Scientist: The target is a BspA-like surface antigen from Brachyspira pilosicoli, possibly just one domain, and the binder is a nanobody.

Target: MPKNLKTIESAAFDKLKMEKLIFPDGLETIEGFAFSVCNMKTVVIPDSVTSIGEQAFESCKNLIELKLPNNIKTLETRVFSSCYALKSITIPASVIEIKEFAFYYSTGLESIIFLSTTPPTIGQSDFSGTVLKTIYVPKGSKEQYEKLKSQAGIPDSIEIIEQQQN

Starting nanobody: EVQLQESGGGLVQAGGSLRLSCAASGSISSKMNFGWYRQAPGKQREVVAVINDKDYPAYVDSVKGRFTISRDNAKNTVYLQMNSLKPEDTAVYYCNVYNVDGGKHYEWGKGTLVTVSS

This is the structural model for those sequences.
């Protein structure tokens, strides 16, 4: 990728057959659909990114390692829908909203790690079609996330575990 | 090039039913991810229902039990059956589709207007 690229436009790399993508350090925006249906196994999004568009990584069915930037506020609609191989995801503390269907039918997703002591809003059907069992939250925040569980329609069977963060 | 055509909207009394269609033209696989969205006057477009390439549907709470998404792979068409319509369902309805085999994102069409009168 060009070193000075600040925006990856909509659909720029959809259906590309690449296993690993290295982003330029100055990247600020990944537009919607930019990497849909890509075969990447590893995606490490630089912390300079503040916006990731809807469906940007939809159907990245081989994605196993994902690092989100620590400055985004929103996980957009269907952004990681149908990411079949993704087993776990860490949600940066900056995220205040996860929009509808964000992880829809990510059939391997077993756990989510929240880094914020303040729960984000959770969209409808965000975890429909997943195998989610466990939600990890920062030490001292379990009660707030239990209230979110009830409000967001998250099944009571899903266990919330406080995780020590360093 | 694939084109999307929404149809089936109209004026209906509260409690009535409509079936919306979204036809994808061109030579494409029946393996497509679909979404139905709606935009009420003065509001942002919002997702209503989705169906993936393995036929698993999901719905937002406001339409669960009333709306059903389905598809006919032979016709490359997805449907939204809307029952027990309420005035709050008044909106322009849009579909969004990906061809999973080709990876194409298709731009929003013109939509189809649904008006639910009291």
């Amino acid at each position: 990728m060009p070193k000075n690229l600040k925006t990856i436009e909509s659909a720029a790399f959809d259906k590309l057959k690449m296993e690993k993508l290295i982003f330029p350090d100055g990247l600020e925006t990944i537009e919607g659909f930019a990497f849909s249906v890509c075969n990447m196994k590893t995606v490490v999004i630089p912390d300079s990114v503040t916006s990731i568009g809807e469906q940007a990584f939809e159907s990245c069915k081989n994605l196993i390692e994902l690092k989100l930037p620590n400055n985004i506020k929103t996980l957009e609609t269907r952004v990681f829908s149908s990411c079949y191989a993704l087993k776990s995801i860490t949600i940066p503390a900056s995220v205040i909203e996860i929009k509808e269907f964000a992880f829809y039918y990510s059939t391997g997703l077993e756990s989510i790690i929240f880094l914020s002591t303040t729960p984000p809003t959770i969209g409808q059907s965000d975890f429909s079609g997943t195998v989610l069992k466990t939600i990890y939250v920062p030490k001292g925040s379990k009660e707030q996330y239990e209230k979110l569980k009830s409000q967001a329609g998250i099944p009571d069977s899903i266990e919330i575990i406080e995780q020590q963060q360093n | 090039e694939v084109q999307l055509q929404e149809s089936g909207g109209g004026l209906v009394q509260a409690g009535g039913s409509l079936r919306l269609s979204c036809a994808a033209s061109g030579s494409i696989s029946s393996k497509m991810n679909f979404g139905w969205y709606r935009q009420a006057p003065g509001k942002q477009r919002e997702v209503v229902a989705v169906i993936n390439d393995k036929d698993y549907p999901a719905y937002v709470d406001s339409v669960k039990g009333r709306f059903t998404i389905s598809r006919d792979n032979a016709k490359n068409t997805v449907y939204l059956q809307m029952n027990s319509l309420k005035p709050e369902d008044t909106a322009v309805y849009y579909c969004n589709v990906y061809n999973v085999d080709g990876g194409k994102h298709y731009e929003w069409g013109k939509g189809t207007l649904v008006t639910v009168s009291s």

Numbering is sequential along each chain, without an antibody scheme. How does the nanobody sit?

Colleague: Its CDR2 residues Val50, Asn52, Tyr56 and Ala58 lie against an aromatic patch formed by the target's Phe101, Tyr104 and Tyr105. Framework Val47 and Val60 also meet that phenylalanine, while framework Tyr37 hydrogen-bonds to the target's Arg78. In CDR3, Tyr98 reaches the target's Phe33, Ser36 and Glu58. All structures and binding effects here are computed, and none is measured.

Scientist: Taking that as the template, our running best, what does Asn52 to Arg do?

Colleague: Predicted binding is weaker. Asn52 rests against the target's Tyr104 and Tyr105, with a backbone hydrogen bond to the former. Arginine is longer and positively charged, and this design has no reliable pose to show how it fits.

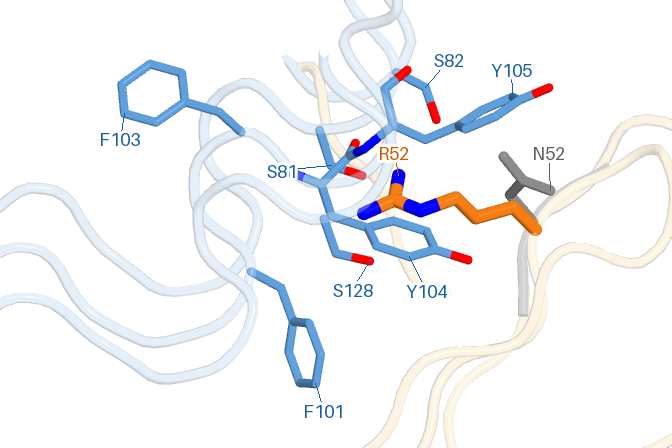
Asn52 to Arg overlaid on the template's pose near target Tyr104 and Tyr105, with the old side chain gray, the new one orange and target residues blue. Each close-up shows one of several predicted models, with close polar atoms joined by dashes; the text counts only contacts that most of the models share.

Scientist: And Ala58 to His, also in CDR2?

Colleague: That swap is disfavored by the calculation. Alanine's methyl group nestles against the target's Phe101 and Tyr104. A polar ring may crowd that spot, though the design's placement is too uncertain to confirm it.

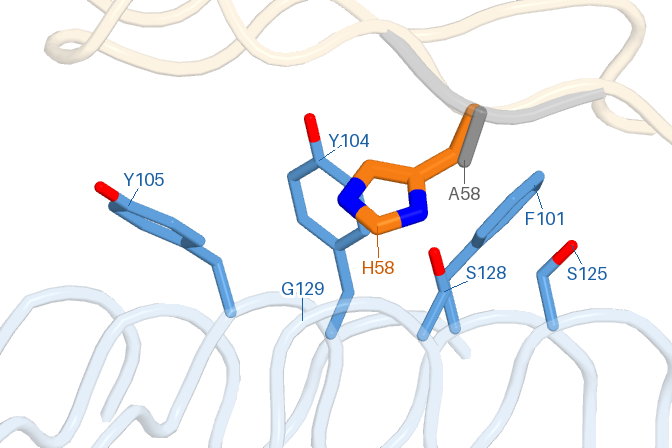
Ala58 to His overlaid on the template's pose, with target Phe101 and Tyr104.

Scientist: What about Asn52 to Trp?

Colleague: It is computed to be unfavorable. An indole could in principle stack with the target tyrosines beside Asn52, but no dependable binding arrangement emerges.

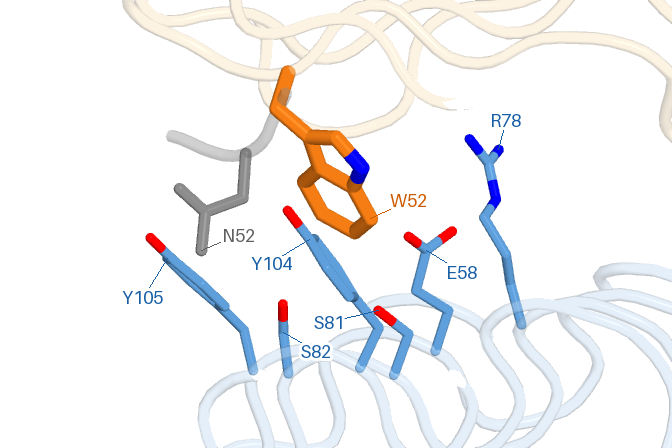
Asn52 to Trp, with target Arg78, Tyr104 and Tyr105.

Scientist: Asn52 to Lys?

Colleague: Predicted binding is weaker here too. A flexible cation replaces the compact amide beside the target's tyrosines, and the pose is unresolved. In this template, Asn52 does better than any of these replacements.

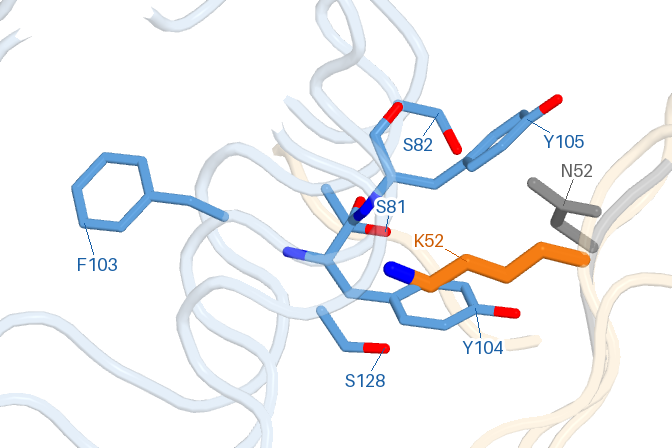
Asn52 to Lys overlaid on the template's pose, with target Ser82, Tyr104 and Tyr105.

Scientist: Next door, how does Asp53 to Gln fare?

Colleague: The calculation disfavors it. Asp53 only grazes the target's Tyr84. Glutamine removes the charge and adds length, and the nanobody has no clear placement. So faint a contact doesn't explain the result.

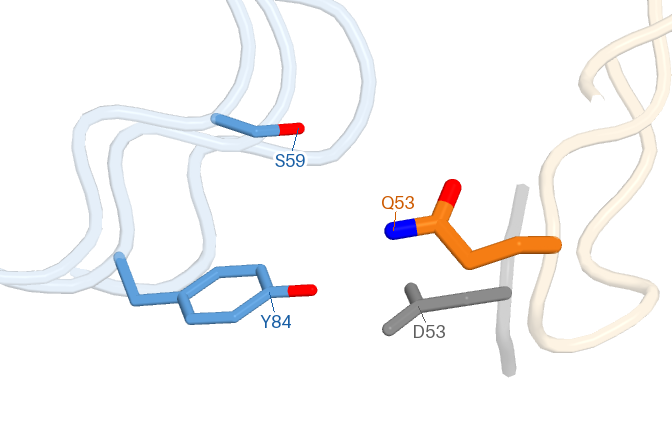
Asp53 to Gln, with target Ser59 and Tyr84.

Scientist: What happens with Gly35 to Arg, in CDR1?

Colleague: This design is computed to be unfavorable. Gly35 brushes the target's Arg78. A bulky positive side chain there might crowd or repel it, but that is an inference without a trustworthy pose.

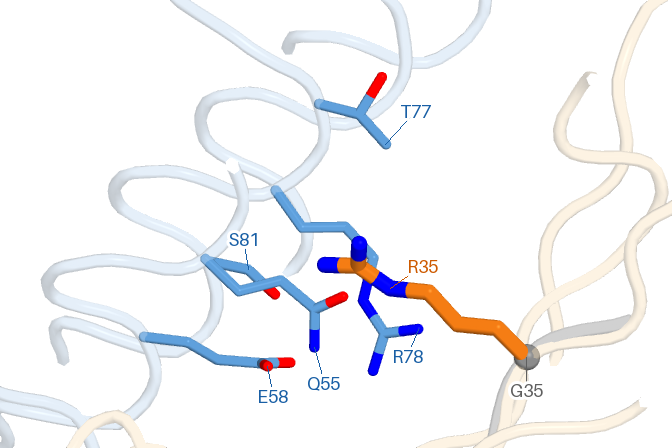
Gly35 to Arg overlaid on the template's pose, with target Glu58 and Arg78.

Scientist: And Val100 to Pro, in CDR3?

Colleague: Predicted binding is stronger, so this becomes the template. Valine makes only glancing contact with the target's Val37, whereas Pro100 hydrogen-bonds through its backbone to the target's Lys15. Proline restricts the backbone and may hold the loop in a shape that presents its carbonyl.

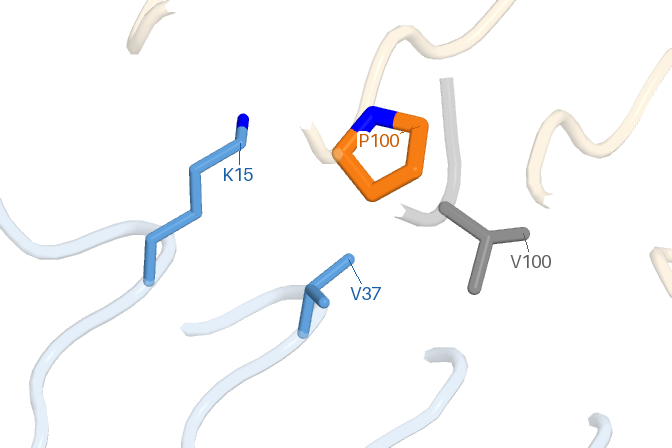
Val100 to Pro, with target Lys15 and Val37.

Scientist: With Pro100 in place, what about Pro57 to Ser in CDR2?

Colleague: The swap is disfavored by the calculation. Pro57 just skims the target's Tyr104, and serine makes a backbone hydrogen bond to it. The binder's Tyr98 also gains a bond to the backbone of the target's Ser36. Those gains leave the outcome unexplained.

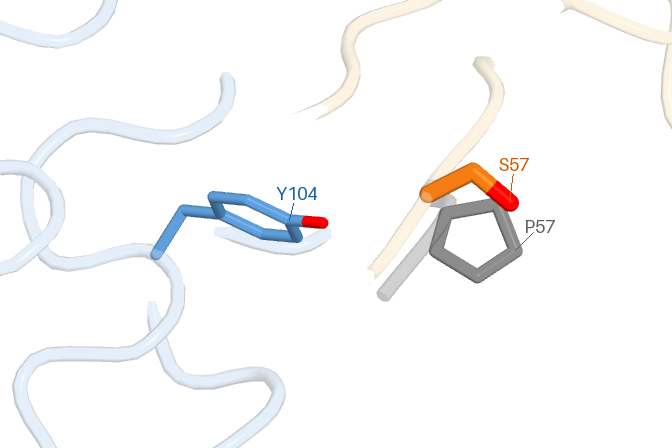
Pro57 to Ser, with target Tyr104.

Scientist: Suppose we combine Phe34 to Gln, Asp53 to Leu, Tyr59 to Asn and Tyr106 to Trp?

Colleague: Predicted binding is far weaker, with no credible pose. In this template, Asp53 has a salt bridge to the target's Lys61 and a hydrogen bond to its Tyr84, which leucine's side chain cannot make. The binder's Tyr59 bonds through its backbone to the target's Ser125, while Phe34 in CDR1 and Tyr106 in CDR3 make only marginal contact. No single swap can be blamed.

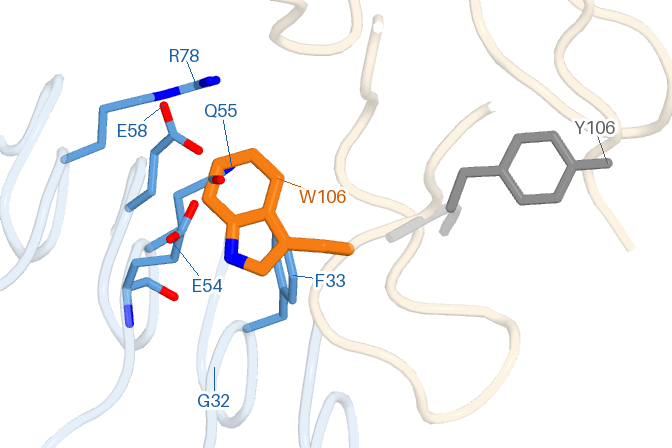
Tyr106 to Trp overlaid on the template's pose, with target Phe33, Glu54 and Gln55.

Scientist: How does Asn52 to Arg do on the Pro100 template?

Colleague: It is strongly disfavored by the calculation. Asn52 here simply leans on the target's Tyr104. With arginine the docking is uncertain, and the contacts don't account for so large a drop.

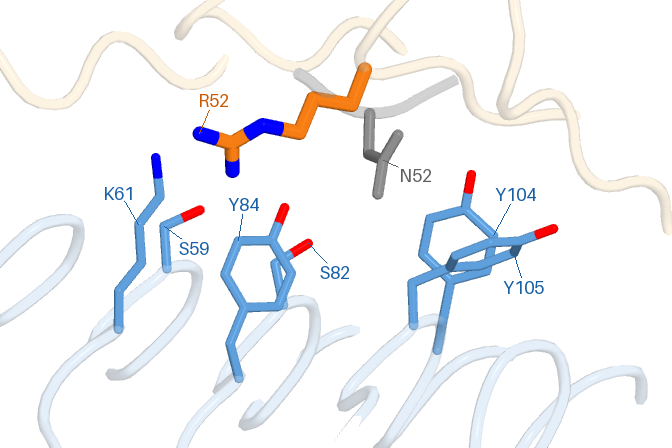
Asn52 to Arg overlaid on the template's pose, with target Ser82, Tyr84 and Tyr104.

Scientist: What about Tyr56 to Ile together with Gly102 to Glu, Lys104 to Glu and His105 to Asn?

Colleague: The combination is computed to be unfavorable, and its pose is unreliable. Tyr56 lies against the target's Tyr105 and makes a backbone bond to its Tyr104. Of the binder's CDR3 residues, Gly102 and Lys104 have no lasting contact, and His105 grazes the target's Ser10, Ala11 and Asp14. Added negative charge may sit poorly near that aspartate, but the swaps can't be separated.

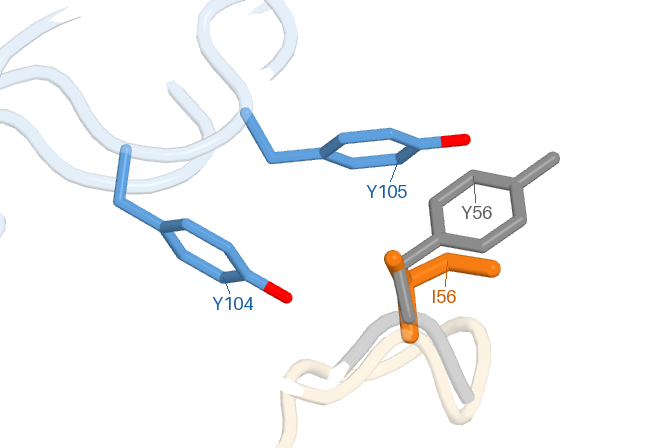
Tyr56 to Ile, with target Tyr104 and Tyr105.

Scientist: And Asn33 to Glu, in CDR1?

Colleague: The calculation favors it, and it joins Pro100 in the template. Asn33 touches the target's Glu58 and hydrogen-bonds to its Ser59. Glutamate instead forms a salt bridge with the target's Arg78, which probably outweighs sitting near the like-charged Glu58.

The pose also shifts. The binder's Tyr56 gains a bond to the backbone of the target's Gly129, and the binder's Lys104 pairs with the target's Asp14. Meanwhile, the binder's Tyr37 and Asp53 lose their hydrogen bonds to the target's Arg78 and Tyr84, respectively.

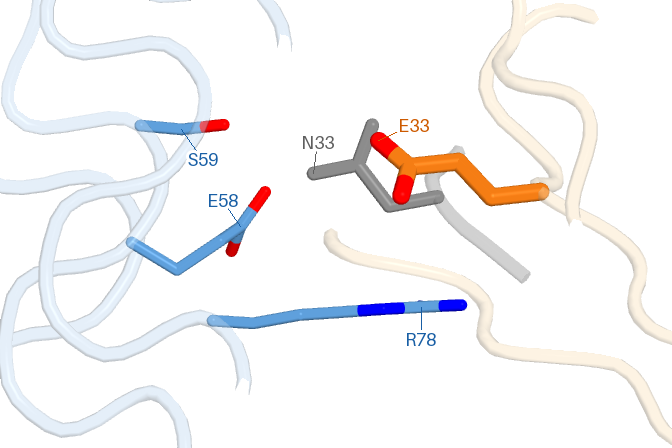
Asn33 to Glu, with target Glu58, Ser59 and Arg78.

Scientist: From there, what does Tyr56 to Ile do alone?

Colleague: Predicted binding is much weaker. Tyr56 now spans the target's Tyr104, Tyr105, Ser128 and Gly129. Isoleucine lacks the ring and hydroxyl, which this particular template may depend on, and the design finds no convincing pose.

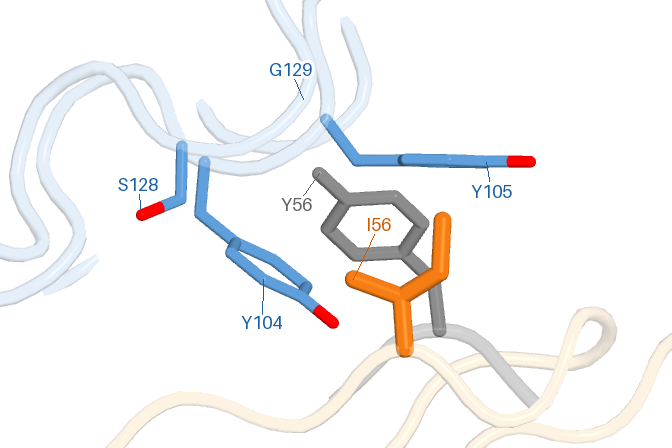
Tyr56 to Ile, with target Tyr104, Tyr105, Ser128 and Gly129.

Scientist: And Asn52 to Arg, now that Glu33 is present?

Colleague: It is computed to be unfavorable. Arginine hydrogen-bonds to the target's Ser82 and keeps contact with its Tyr105, but loses asparagine's contact and backbone bond with its Tyr104. It also comes near the target's Arg78, so repulsion may contribute. Elsewhere, the binder's Tyr98 gains a bond to the target's Ser59, while the binder's Val50 and Lys54 lose some packing.

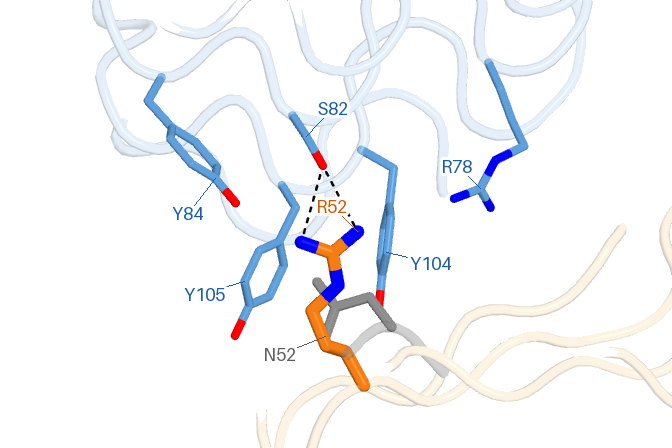
Asn52 to Arg, with target Arg78, Ser82, Tyr104 and Tyr105.

Scientist: How about Val50 to Asp, Ala58 to Pro, Tyr98 to Lys and Tyr106 to Ile together?

Colleague: That design is heavily disfavored by the calculation, and its placement is undetermined. Val50 and Ala58 both press against the target's Phe101 and Tyr104, where a buried charge or a constrained backbone could be costly. The binder's Tyr98 hydrogen-bonds to the target's Ser36, and its Tyr106 to the target's Glu54 and Gln55. Any of these swaps could contribute.

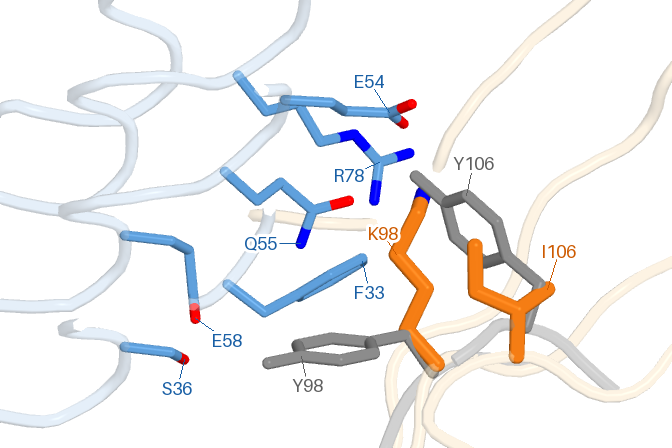
Tyr98 to Lys and Tyr106 to Ile overlaid on the template's pose, with target Phe33, Ser36, Glu54 and Gln55.

Scientist: What about Lys31 to Asp, Asn52 to Arg, Asp53 to Gly and Tyr56 to Ile together?

Colleague: Predicted binding is stronger, and all four enter the template, although Arg52 and Ile56 each fare poorly alone. Arg52 now hydrogen-bonds to the target's Ser82 and Tyr84, keeps the backbone bond to its Tyr104, and no longer sits close to its Arg78. Ile56 gives up tyrosine's reach to the target's Ser128 and Gly129 but retains contact with its Tyr105 and the backbone bond to its Tyr104. The binder's Pro57 gains a backbone bond to that Ser128.

Neither Lys31 nor Asp31 in CDR1 makes steady contact, and Gly53 only brushes the target's Tyr105, where Asp53 has no stable partner. Glycine's flexibility may let CDR2 settle differently, but the credit belongs to the group.

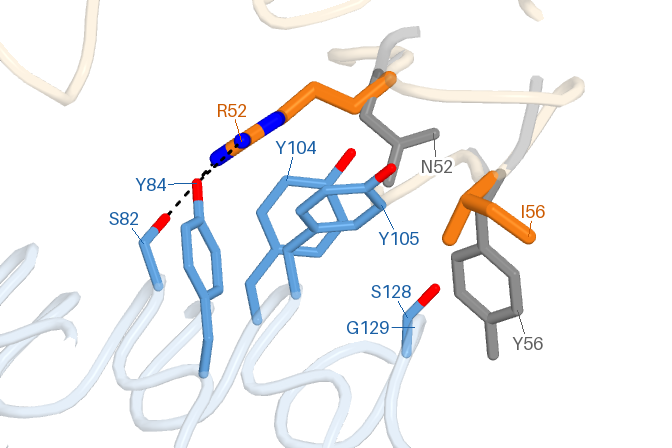
Tyr56 to Ile and Asn52 to Arg, with the old binder overlaid on the new pose beside target Ser82, Tyr84, Tyr104 and Tyr105.

Scientist: And Pro57 to Ser on this template?

Colleague: Here it is computed to be favorable, and it is kept. Both residues make a backbone bond to the target's Ser128, and the binder's Arg52 loses its packing against the target's Tyr104, so the contacts don't explain the gain. The remodelled loop may benefit from a freedom that the earlier one does not.

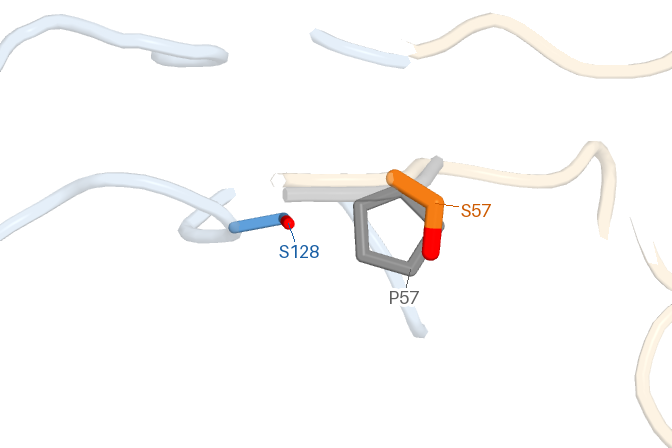
Pro57 to Ser, with target Ser128.

Scientist: Which design is best overall?

Colleague: That last one, carrying Asp31, Glu33, Arg52, Gly53, Ile56, Ser57 and Pro100. Its predicted binding is far stronger than the starting design's, and its interface is modelled with confidence.

Final nanobody: EVQLQESGGGLVQAGGSLRLSCAASGSISSDMEFGWYRQAPGKQREVVAVIRGKDISAYVDSVKGRFTISRDNAKNTVYLQMNSLKPEDTAVYYCNVYNPDGGKHYEWGKGTLVTVSS

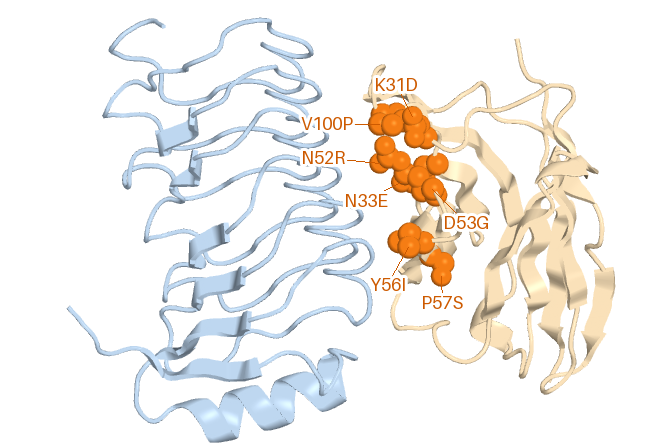
The whole final complex, with the target pale blue, the binder pale orange and side chains that differ from the start as orange spheres.

Scientist: So what does this target want from a binder?

Colleague: The predictions favor compact nonpolar side chains, the binder's Val47, Val50 and Ala58, against the target's Phe101 and Tyr104. Around them, binder positions 52, 56, 57 and 59 make backbone bonds to the target's Tyr104, Ser128 and Ser125, and framework Asp61 and Lys64 bond to the backbone of the target's Gln124.

They also favor an acid at binder position 33, facing the target's Arg78, and proline at 100. In the final CDR3, Tyr98 bonds to the target's Glu58, Asp101 pairs with its Lys61, and Gly102 makes a backbone bond to its Lys15.

The predictions argue against histidine at binder position 58, arginine at 35, and tryptophan or lysine at 52, at least in the starting design. Arg52, reaching the target's Ser82 and Tyr84, and Ile56 are favored only as part of the set with Gly53 and Asp31, and Ser57 only after that set is in place. Avoid transferring those swaps singly.